User: How does a nanobody hold a surface where exposed prolines and hydrophobic strand residues lie right beside charged side chains? The target is the ribonuclease P protein component from Chloroflexota.

Target sequence: MLNRKFRLTRSNDFQRVKQKGTSFAHPIMILIKLPNPDPLLRIGISAGRTVGNAVLRNRAKRRMRASLKGFIPQLQIGWDLVFLARKPITDATYTELIGAEKQLLERAGLFKHENESSSG

Starting nanobody: EVKLVESGGGLVQPGGSLRLSCAASGFTSIPYRMGWYRQTPGKQRDLVADINKDGDTYYGDSVKGRFTISRDNTKNTVYLQMNSLKPEDTAVYYCAAFPSLRSTTQYWGQGTQVTVSS

The two are predicted to dock like this:
Amino acid sequence: MLNRKFRLTRSNDFQRVKQKGTSFAHPIMILIKLPNPDPLLRIGISAGRTVGNAVLRNRAKRRMRASLKGFIPQLQIGWDLVFLARKPITDATYTELIGAEKQLLERAGLFKHENESSSG
Amino acid sequence: EVKLVESGGGLVQPGGSLRLSCAASGFTSIPYRMGWYRQTPGKQRDLVADINKDGDTYYGDSVKGRFTISRDNTKNTVYLQMNSLKPEDTAVYYCAAFPSLRSTTQYWGQGTQVTVSS
Repeated sequence: MLNRKFRLTRSNDFQRVKQKGTSFAHPIMILIKLPNPDPLLRIGISAGRTVGNAVLRNRAKRRMRASLKGFIPQLQIGWDLVFLARKPITDATYTELIGAEKQLLERAGLFKHENESSSG
Repeated sequence: EVKLVESGGGLVQPGGSLRLSCAASGFTSIPYRMGWYRQTPGKQRDLVADINKDGDTYYGDSVKGRFTISRDNTKNTVYLQMNSLKPEDTAVYYCAAFPSLRSTTQYWGQGTQVTVSS
């Protein structure tokens, strides 16, 4: 589960990110990123009616929260992120969730750059 | 020899309409998902809309209600009907294809310019 300090929970924040952010698509999910002027990382997770009924939507959100947890230490601060589940996520394996998230985060340029040395 | 060829871009006044087409060739089977992205200078490509082989669609919030994506699987072609165009819709529009649900492979067209200006 995501730590509470990394959660984007307010409806207005979700809507602002979805409206103004930059979107990256994978067949099972979409990542939307928007700069946050504060040195914060906030992650919201959404599953709309296209995913299915409430049981399927809640399962999708829970699985995404679990799979994203391991990426958080590797991500840049200064971003509001929204992950949107797509209908095929209901049939995706946990490994497929991890793969999709990694690809989206790479395409979005959100991983920290830690290979430069100050002694250089 | 996969190819995606966009057409239909151009110059239009605010409030106007354009229809983009993307003809896909060289795939051994119909791509699972096709869509449209747009890019302005200095920014990354941004998803506009996409559609899977079964007709399930996604629209970015900034275009929802104004743009309609559709697909003709017999011609392997995807279309984007753009109505009520605004200056902020000005961009290069790229067609993209994801061949399968499990594949990381993406194919891109060369892009077509859309300019919305009075």

Reply: It has to cover the nonpolar patches while leaving nearby charges either paired or in water. In the starting complex, the binder's framework lies along the target strand from T22 to A25, while its CDR loops reach target P27, R86, P88 and the helix bearing E96 and Q103. All structures and binding outcomes here are computed predictions rather than measurements.

Numbering is sequential along each chain, with no antibody scheme. Every edit is made to the binder, starting from the template, meaning the best design so far.

User: What does N52L do? Binder N52, in CDR2, has no consistent contact with the target.

Reply: The calculation strongly disfavors it, and the starting design remains the template. No reliable binding pose emerges. Since the asparagine has no steady contact to lose, the contacts don't explain this.

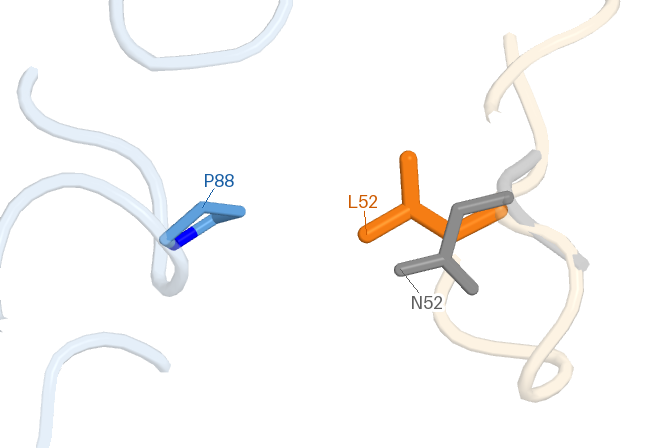
N52L near target P88, with the variant overlaid on the template's pose, the old side chain gray, the new one orange and the target blue. Throughout, dashed lines are the polar contacts of just the one model drawn; the text goes by what most predictions agree on, which may be fewer bonds.

User: And R102N? That CDR3 arginine rests against target E96 and forms a salt bridge with it.

Reply: Predicted affinity decreases sharply, so R102 stays. The binder can no longer be placed with confidence. Asparagine is short and neutral, which suggests that the arginine's reach and charge help anchor CDR3.

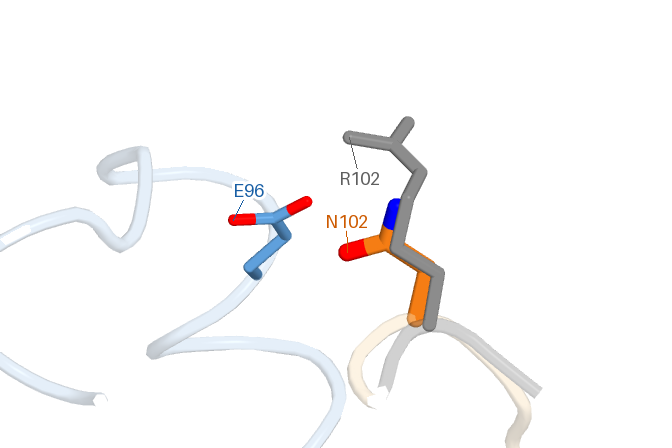
R102N beside target E96.

User: What about F98Y, where the CDR3 phenylalanine lies against target P27?

Reply: This design outperforms in silico and becomes the template. Y98 keeps the contact with target P27, also meets H26, and hydrogen-bonds to Q103. The likely benefit is that the ring still covers the proline while the added hydroxyl finds a polar partner.

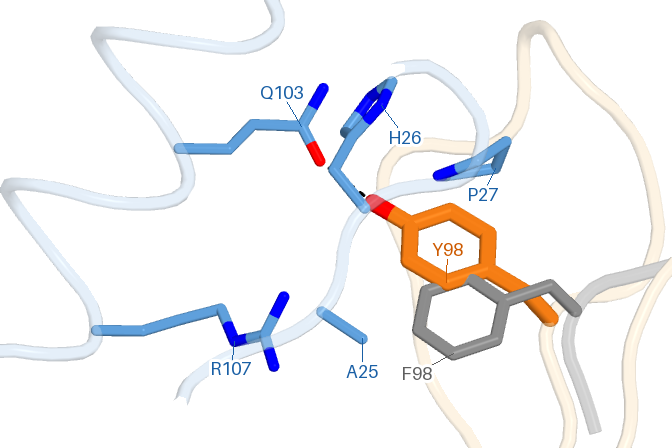
F98Y among target A25, H26, P27, Q103 and R107.

User: With Y98 in place, how does N52L fare? Binder N52 still lacks a steady partner.

Reply: It is computed to be highly unfavorable and is dropped. The binder adopts a different pose, with L52 against target G70, outside the original site. A new hydrophobic contact apparently cannot make up for the changed arrangement.

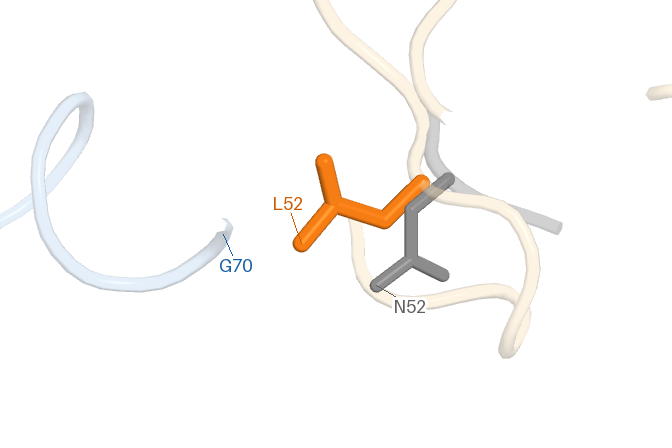
N52L near target G70, with the template binder overlaid on the new pose.

User: Binder Y58, in CDR2, covers target I30 and L84. What happens with Y58E?

Reply: It underperforms in silico, so the tyrosine is retained. E58 still touches target I30 and gains a salt bridge to R86, but loses L84. Binder T104 also gains a backbone hydrogen bond to target Q103. An aromatic ring over this nonpolar patch seems worth more than the added polar bonds.

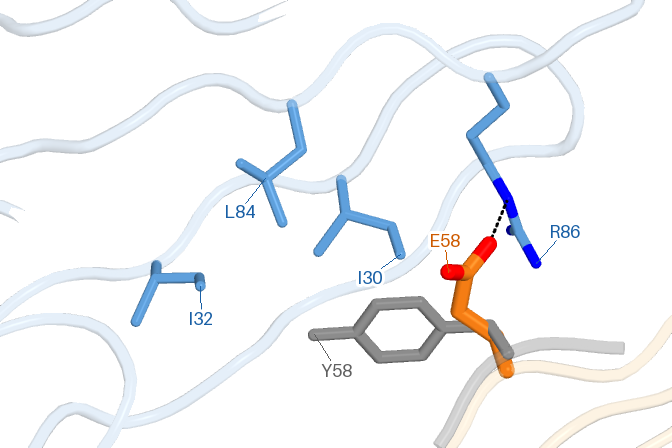
Y58E with target I30, I32, L84 and R86.

User: How about Y98L+S103K in CDR3? Binder Y98 contacts target H26, P27 and Q103, while binder S103 only grazes target Q103.

Reply: The pair is heavily disfavored by the calculation, and neither edit is kept. There is no dependable pose to inspect. Losing the ring and hydroxyl could matter, as could adding a positive charge to a basic site, but the effects cannot be separated.

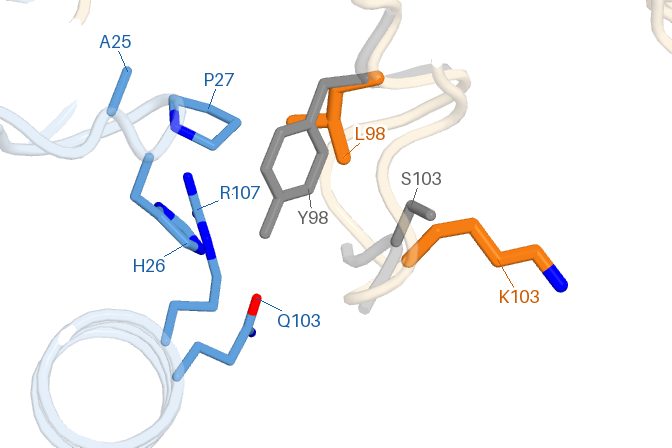
Y98L+S103K overlaid on the template's pose, near target H26, P27, Q103 and R107.

User: What comes of D50E+S100I? Binder D50, in CDR2, forms a salt bridge with target R86, and binder S100, in CDR3, brushes target P27.

Reply: Predicted affinity falls steeply, leaving the template unchanged. The complex has no well-defined arrangement. Glutamate preserves the charge but may be too long, or isoleucine may crowd the loop; either edit could be responsible.

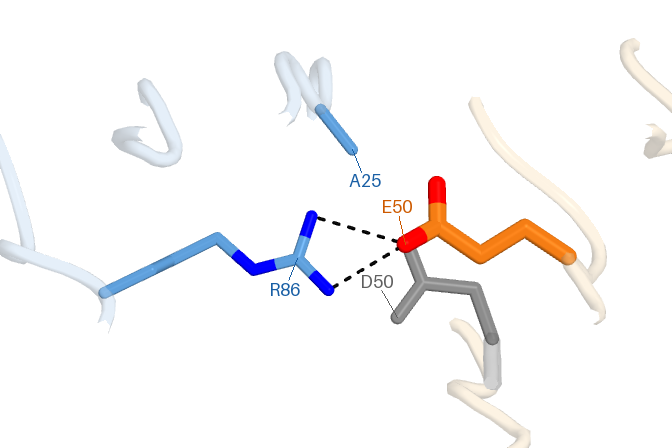
D50E beside target A25 and R86.

User: And Y32D, at the CDR1 tyrosine that leans on target P27?

Reply: The computed outcome is about the same, and the template keeps Y32. The aspartate hardly reaches target P27, so the ring's contact probably contributes little in this template.

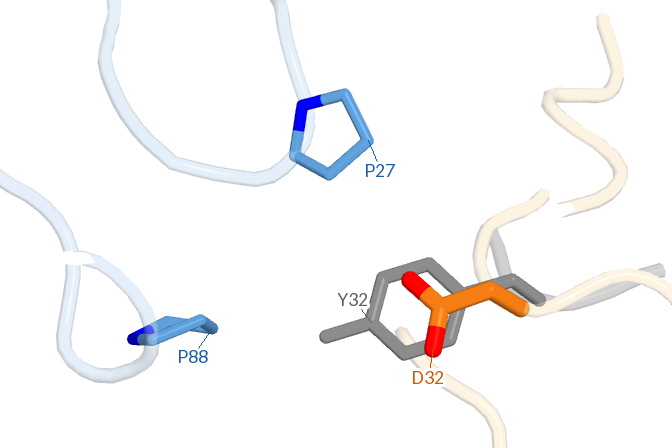
Y32D near target P27 and P88.

User: In the current template, binder L101 in CDR3 sits against target P27. What does L101I do?

Reply: Predicted affinity increases, and I101 joins Y98 in the template. The isoleucine contacts target P88, and binder Y98 gains a hydrogen bond to the backbone of target A25. Branching closer to the backbone may seat the loop better at no cost in hydrophobicity.

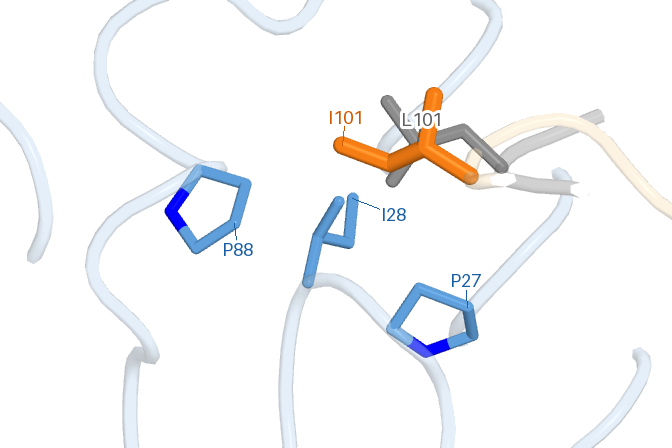
L101I with target P27, I28 and P88.

User: What does N52L give on this template, where the asparagine again makes no lasting contact?

Reply: It underperforms by a wide margin in silico and is set aside. The pose shifts, bringing L52 to target G70. Binder R33 leaves target R86, and binder Y37 and Q44 lose their hydrogen bonds to target R107. In these surroundings, leucine appears to disturb the wider interface.

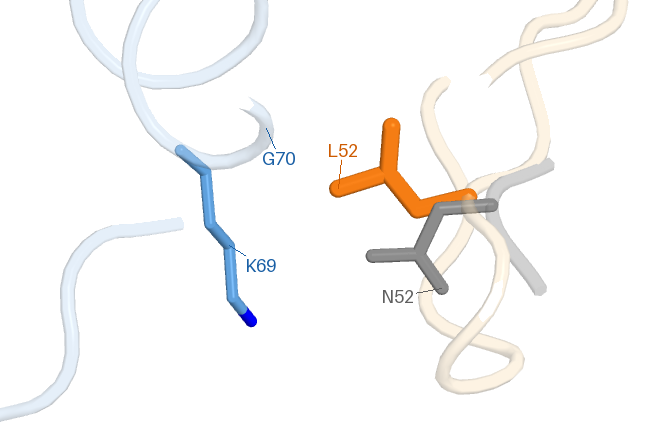
N52L near target K69 and G70, with the template binder overlaid on the new pose.

User: What about D50Q+I101L? Binder D50 pairs with target R86, and binder I101 touches target P88.

Reply: This design is computed to be far less favorable, so the template stands. No trustworthy pose is found. I101L alone would simply restore the previous template, which does dock, so suspicion falls on D50Q and the loss of the charge facing target R86.

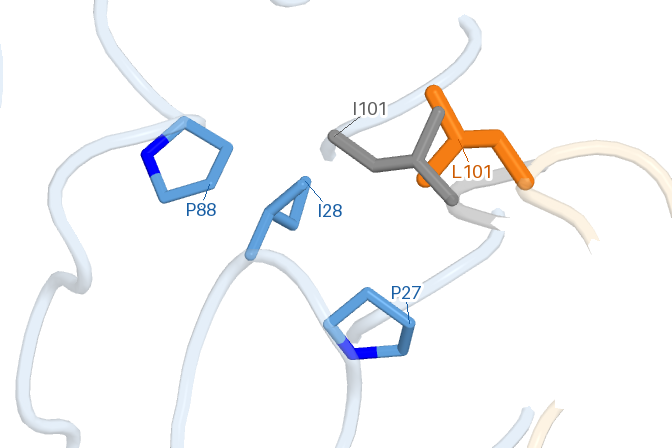
I101L overlaid on the template's pose, near target P27, I28 and P88.

User: And I101M, replacing that same isoleucine against target P88?

Reply: The calculation disfavors it, and I101 remains. Methionine also reaches target P88, so the contacts alone don't account for the difference. Its more flexible chain may hold the loop less firmly.

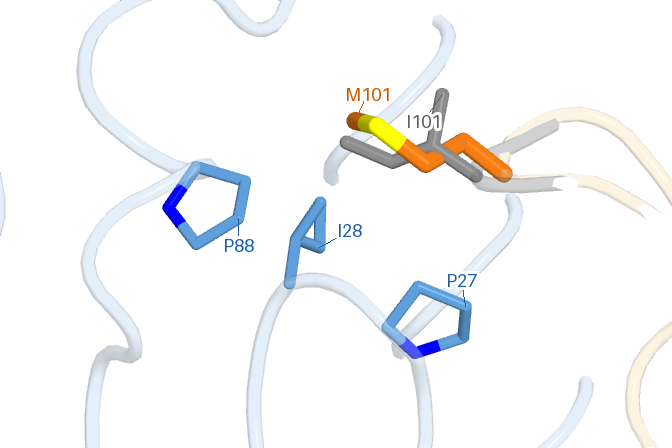
I101M with target P27, I28 and P88.

User: How does R33W+N52L do? Binder R33, in CDR1, lies against the like-charged target R86, and binder N52 has no stable contact.

Reply: The pair is favored by the calculation, and both edits enter the template. W33 rests on target A25 and P27, and L52 on target R86 and P88. Binder D56 gains a salt bridge to target R86, and binder Y32 reaches target P88. Binder I101 trades target P88 for P27, while binder Y98 loses its bond to the target A25 backbone.

Removing the arginine plausibly relieves charge repulsion and creates a nonpolar neighborhood that accommodates leucine. N52L alone is strongly disfavored on the same template, so its effect depends on binder position 33. R33W never appears alone, which leaves open whether the leucine adds anything.

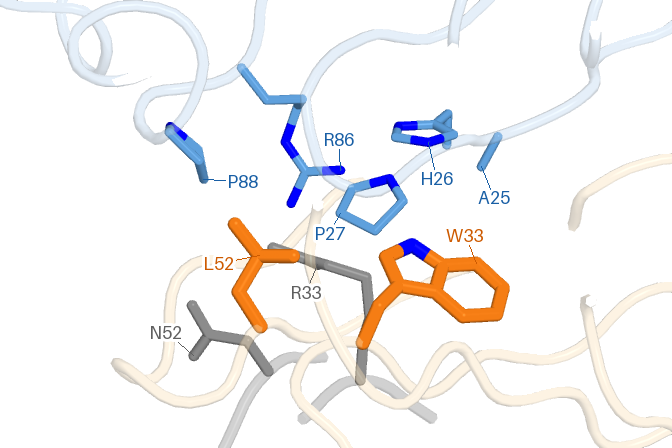
R33W+N52L among target A25, H26, P27, R86 and P88.

User: What about Y98I+I101L? Binder Y98 now touches target H26 and P27 and hydrogen-bonds to Q103 and R107, while binder I101 meets target P27 and I28.

Reply: Predicted affinity is essentially unchanged, and neither edit is adopted. I98 retains only target P27, while L101 keeps the isoleucine's partners. Perhaps the contacts around binder W33 and L52 make this template less reliant on the tyrosine, though the paired edits obscure their separate effects.

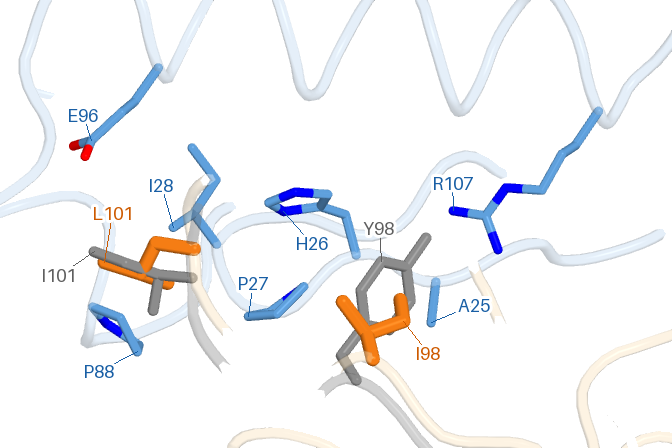
Y98I+I101L with target H26, P27, I28, P88 and R107.

User: Binder S103 now hydrogen-bonds through its backbone to target Q103. What does S103G change?

Reply: It performs about level with the template in silico, so serine stays. Glycine only skims target H26 and Q103, and binder I101 loses target P27. Neither the serine side chain nor that backbone bond seems essential.

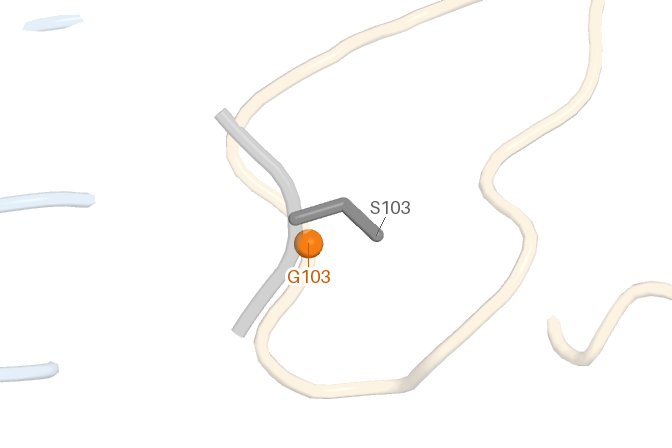
S103G, with no target residue close enough to be drawn.

User: And D50Y, at the aspartate that forms a salt bridge with target R86?

Reply: Predicted affinity decreases, and D50 is kept. The tyrosine lies against target A25 and I30 and hydrogen-bonds to R86. Its neighbors rearrange: binder T57 and Y58 pick up target R86 as binder L52 loses it, Y58 leaves target L84, and binder I101 moves from target P27 to P88. The new contacts apparently don't repay the lost charge pair and disturbed packing.

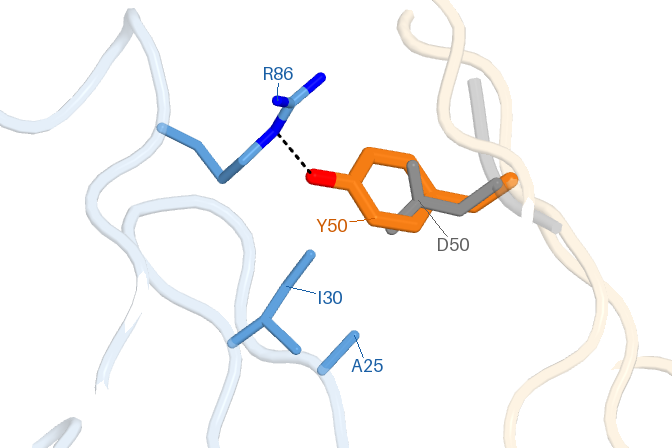
D50Y beside target A25, I30 and R86.

User: What happens with D50Y+Y98T? The template's D50 pairs with target R86, and its Y98 engages target H26, P27, Q103 and R107.

Reply: The combination is computed to be very unfavorable and isn't carried forward. The binder finds no convincing placement. Because D50Y alone still docks, Y98T seems to deepen the loss, perhaps because threonine is too small to cover the tyrosine's patch once the salt bridge is gone.

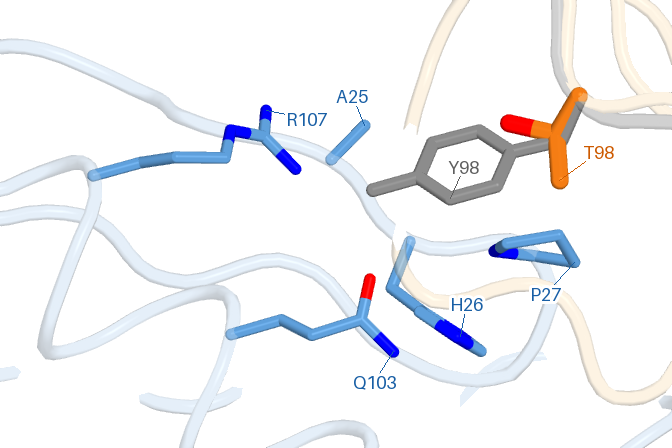
Y98T overlaid on the template's pose, near target H26, P27, Q103 and R107.

User: How about Y32F+L52F? Binder Y32 contacts target P27 and P88, and binder L52 contacts target R86 and P88.

Reply: The calculation shows no clear preference, so the template holds. Both phenylalanines keep the earlier contacts, and F52 adds target P27, but binder D56 loses its salt bridge to target R86. The gain and loss may offset each other.

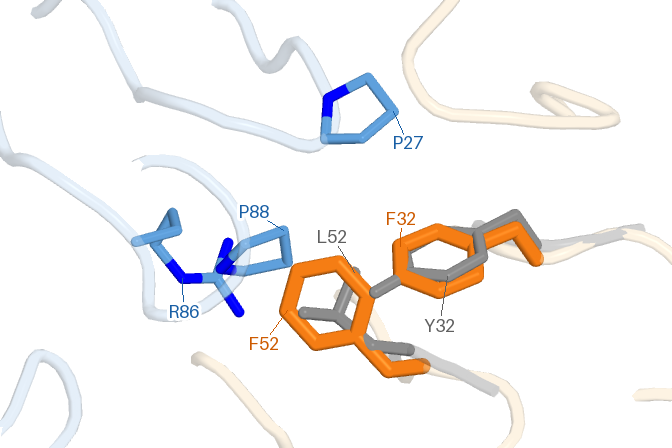
Y32F+L52F with target P27, R86 and P88.

User: Which design comes out best overall, and what does this target want from a binder?

Reply: The best carries R33W+N52L+F98Y+L101I, and it far outperforms the starting nanobody in silico, with a confidently predicted interface.

Final sequence: EVKLVESGGGLVQPGGSLRLSCAASGFTSIPYWMGWYRQTPGKQRDLVADILKDGDTYYGDSVKGRFTISRDNTKNTVYLQMNSLKPEDTAVYYCAAYPSIRSTTQYWGQGTQVTVSS

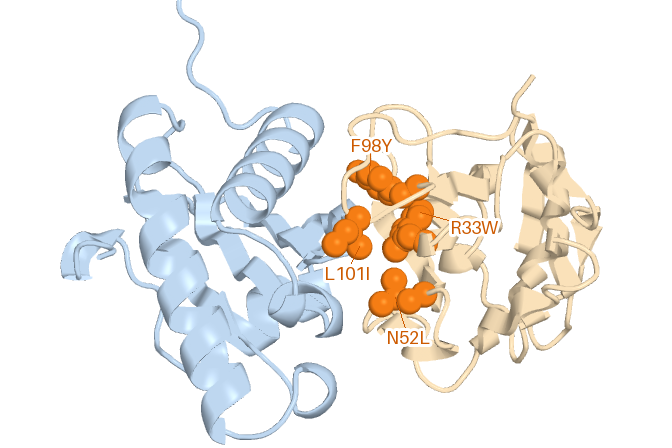
The whole final complex, with the target pale blue, the binder pale orange and side chains that differ from the start as orange spheres.

The predictions favor nonpolar cover over target A25, P27, I28 and P88. The binder supplies it with W33 and L52, which arrive together, and with isoleucine at 101, preferred over methionine and, in an earlier template, leucine. Tyrosine at binder position 98 combines packing with hydrogen bonds to target Q103 and R107, while binder Y58 covers target I30 and L84.

They also favor matched charges: aspartate at binder position 50 facing target R86, supported by binder D56, and arginine at binder position 102 facing target E96. Framework residues Y37, Q44, D46 and L47 hold the target strand, although no edit tests them. Binder positions 32 and 103 look more forgiving, at least toward Y32D and S103G.

The calculations argue against replacing binder D50 or R102, trading the ring at 58 for an acid, or placing leucine at 52 while arginine remains at 33. Above all, they favor surrounding target R86 with acidic and nonpolar side chains and keeping positive charge away from it.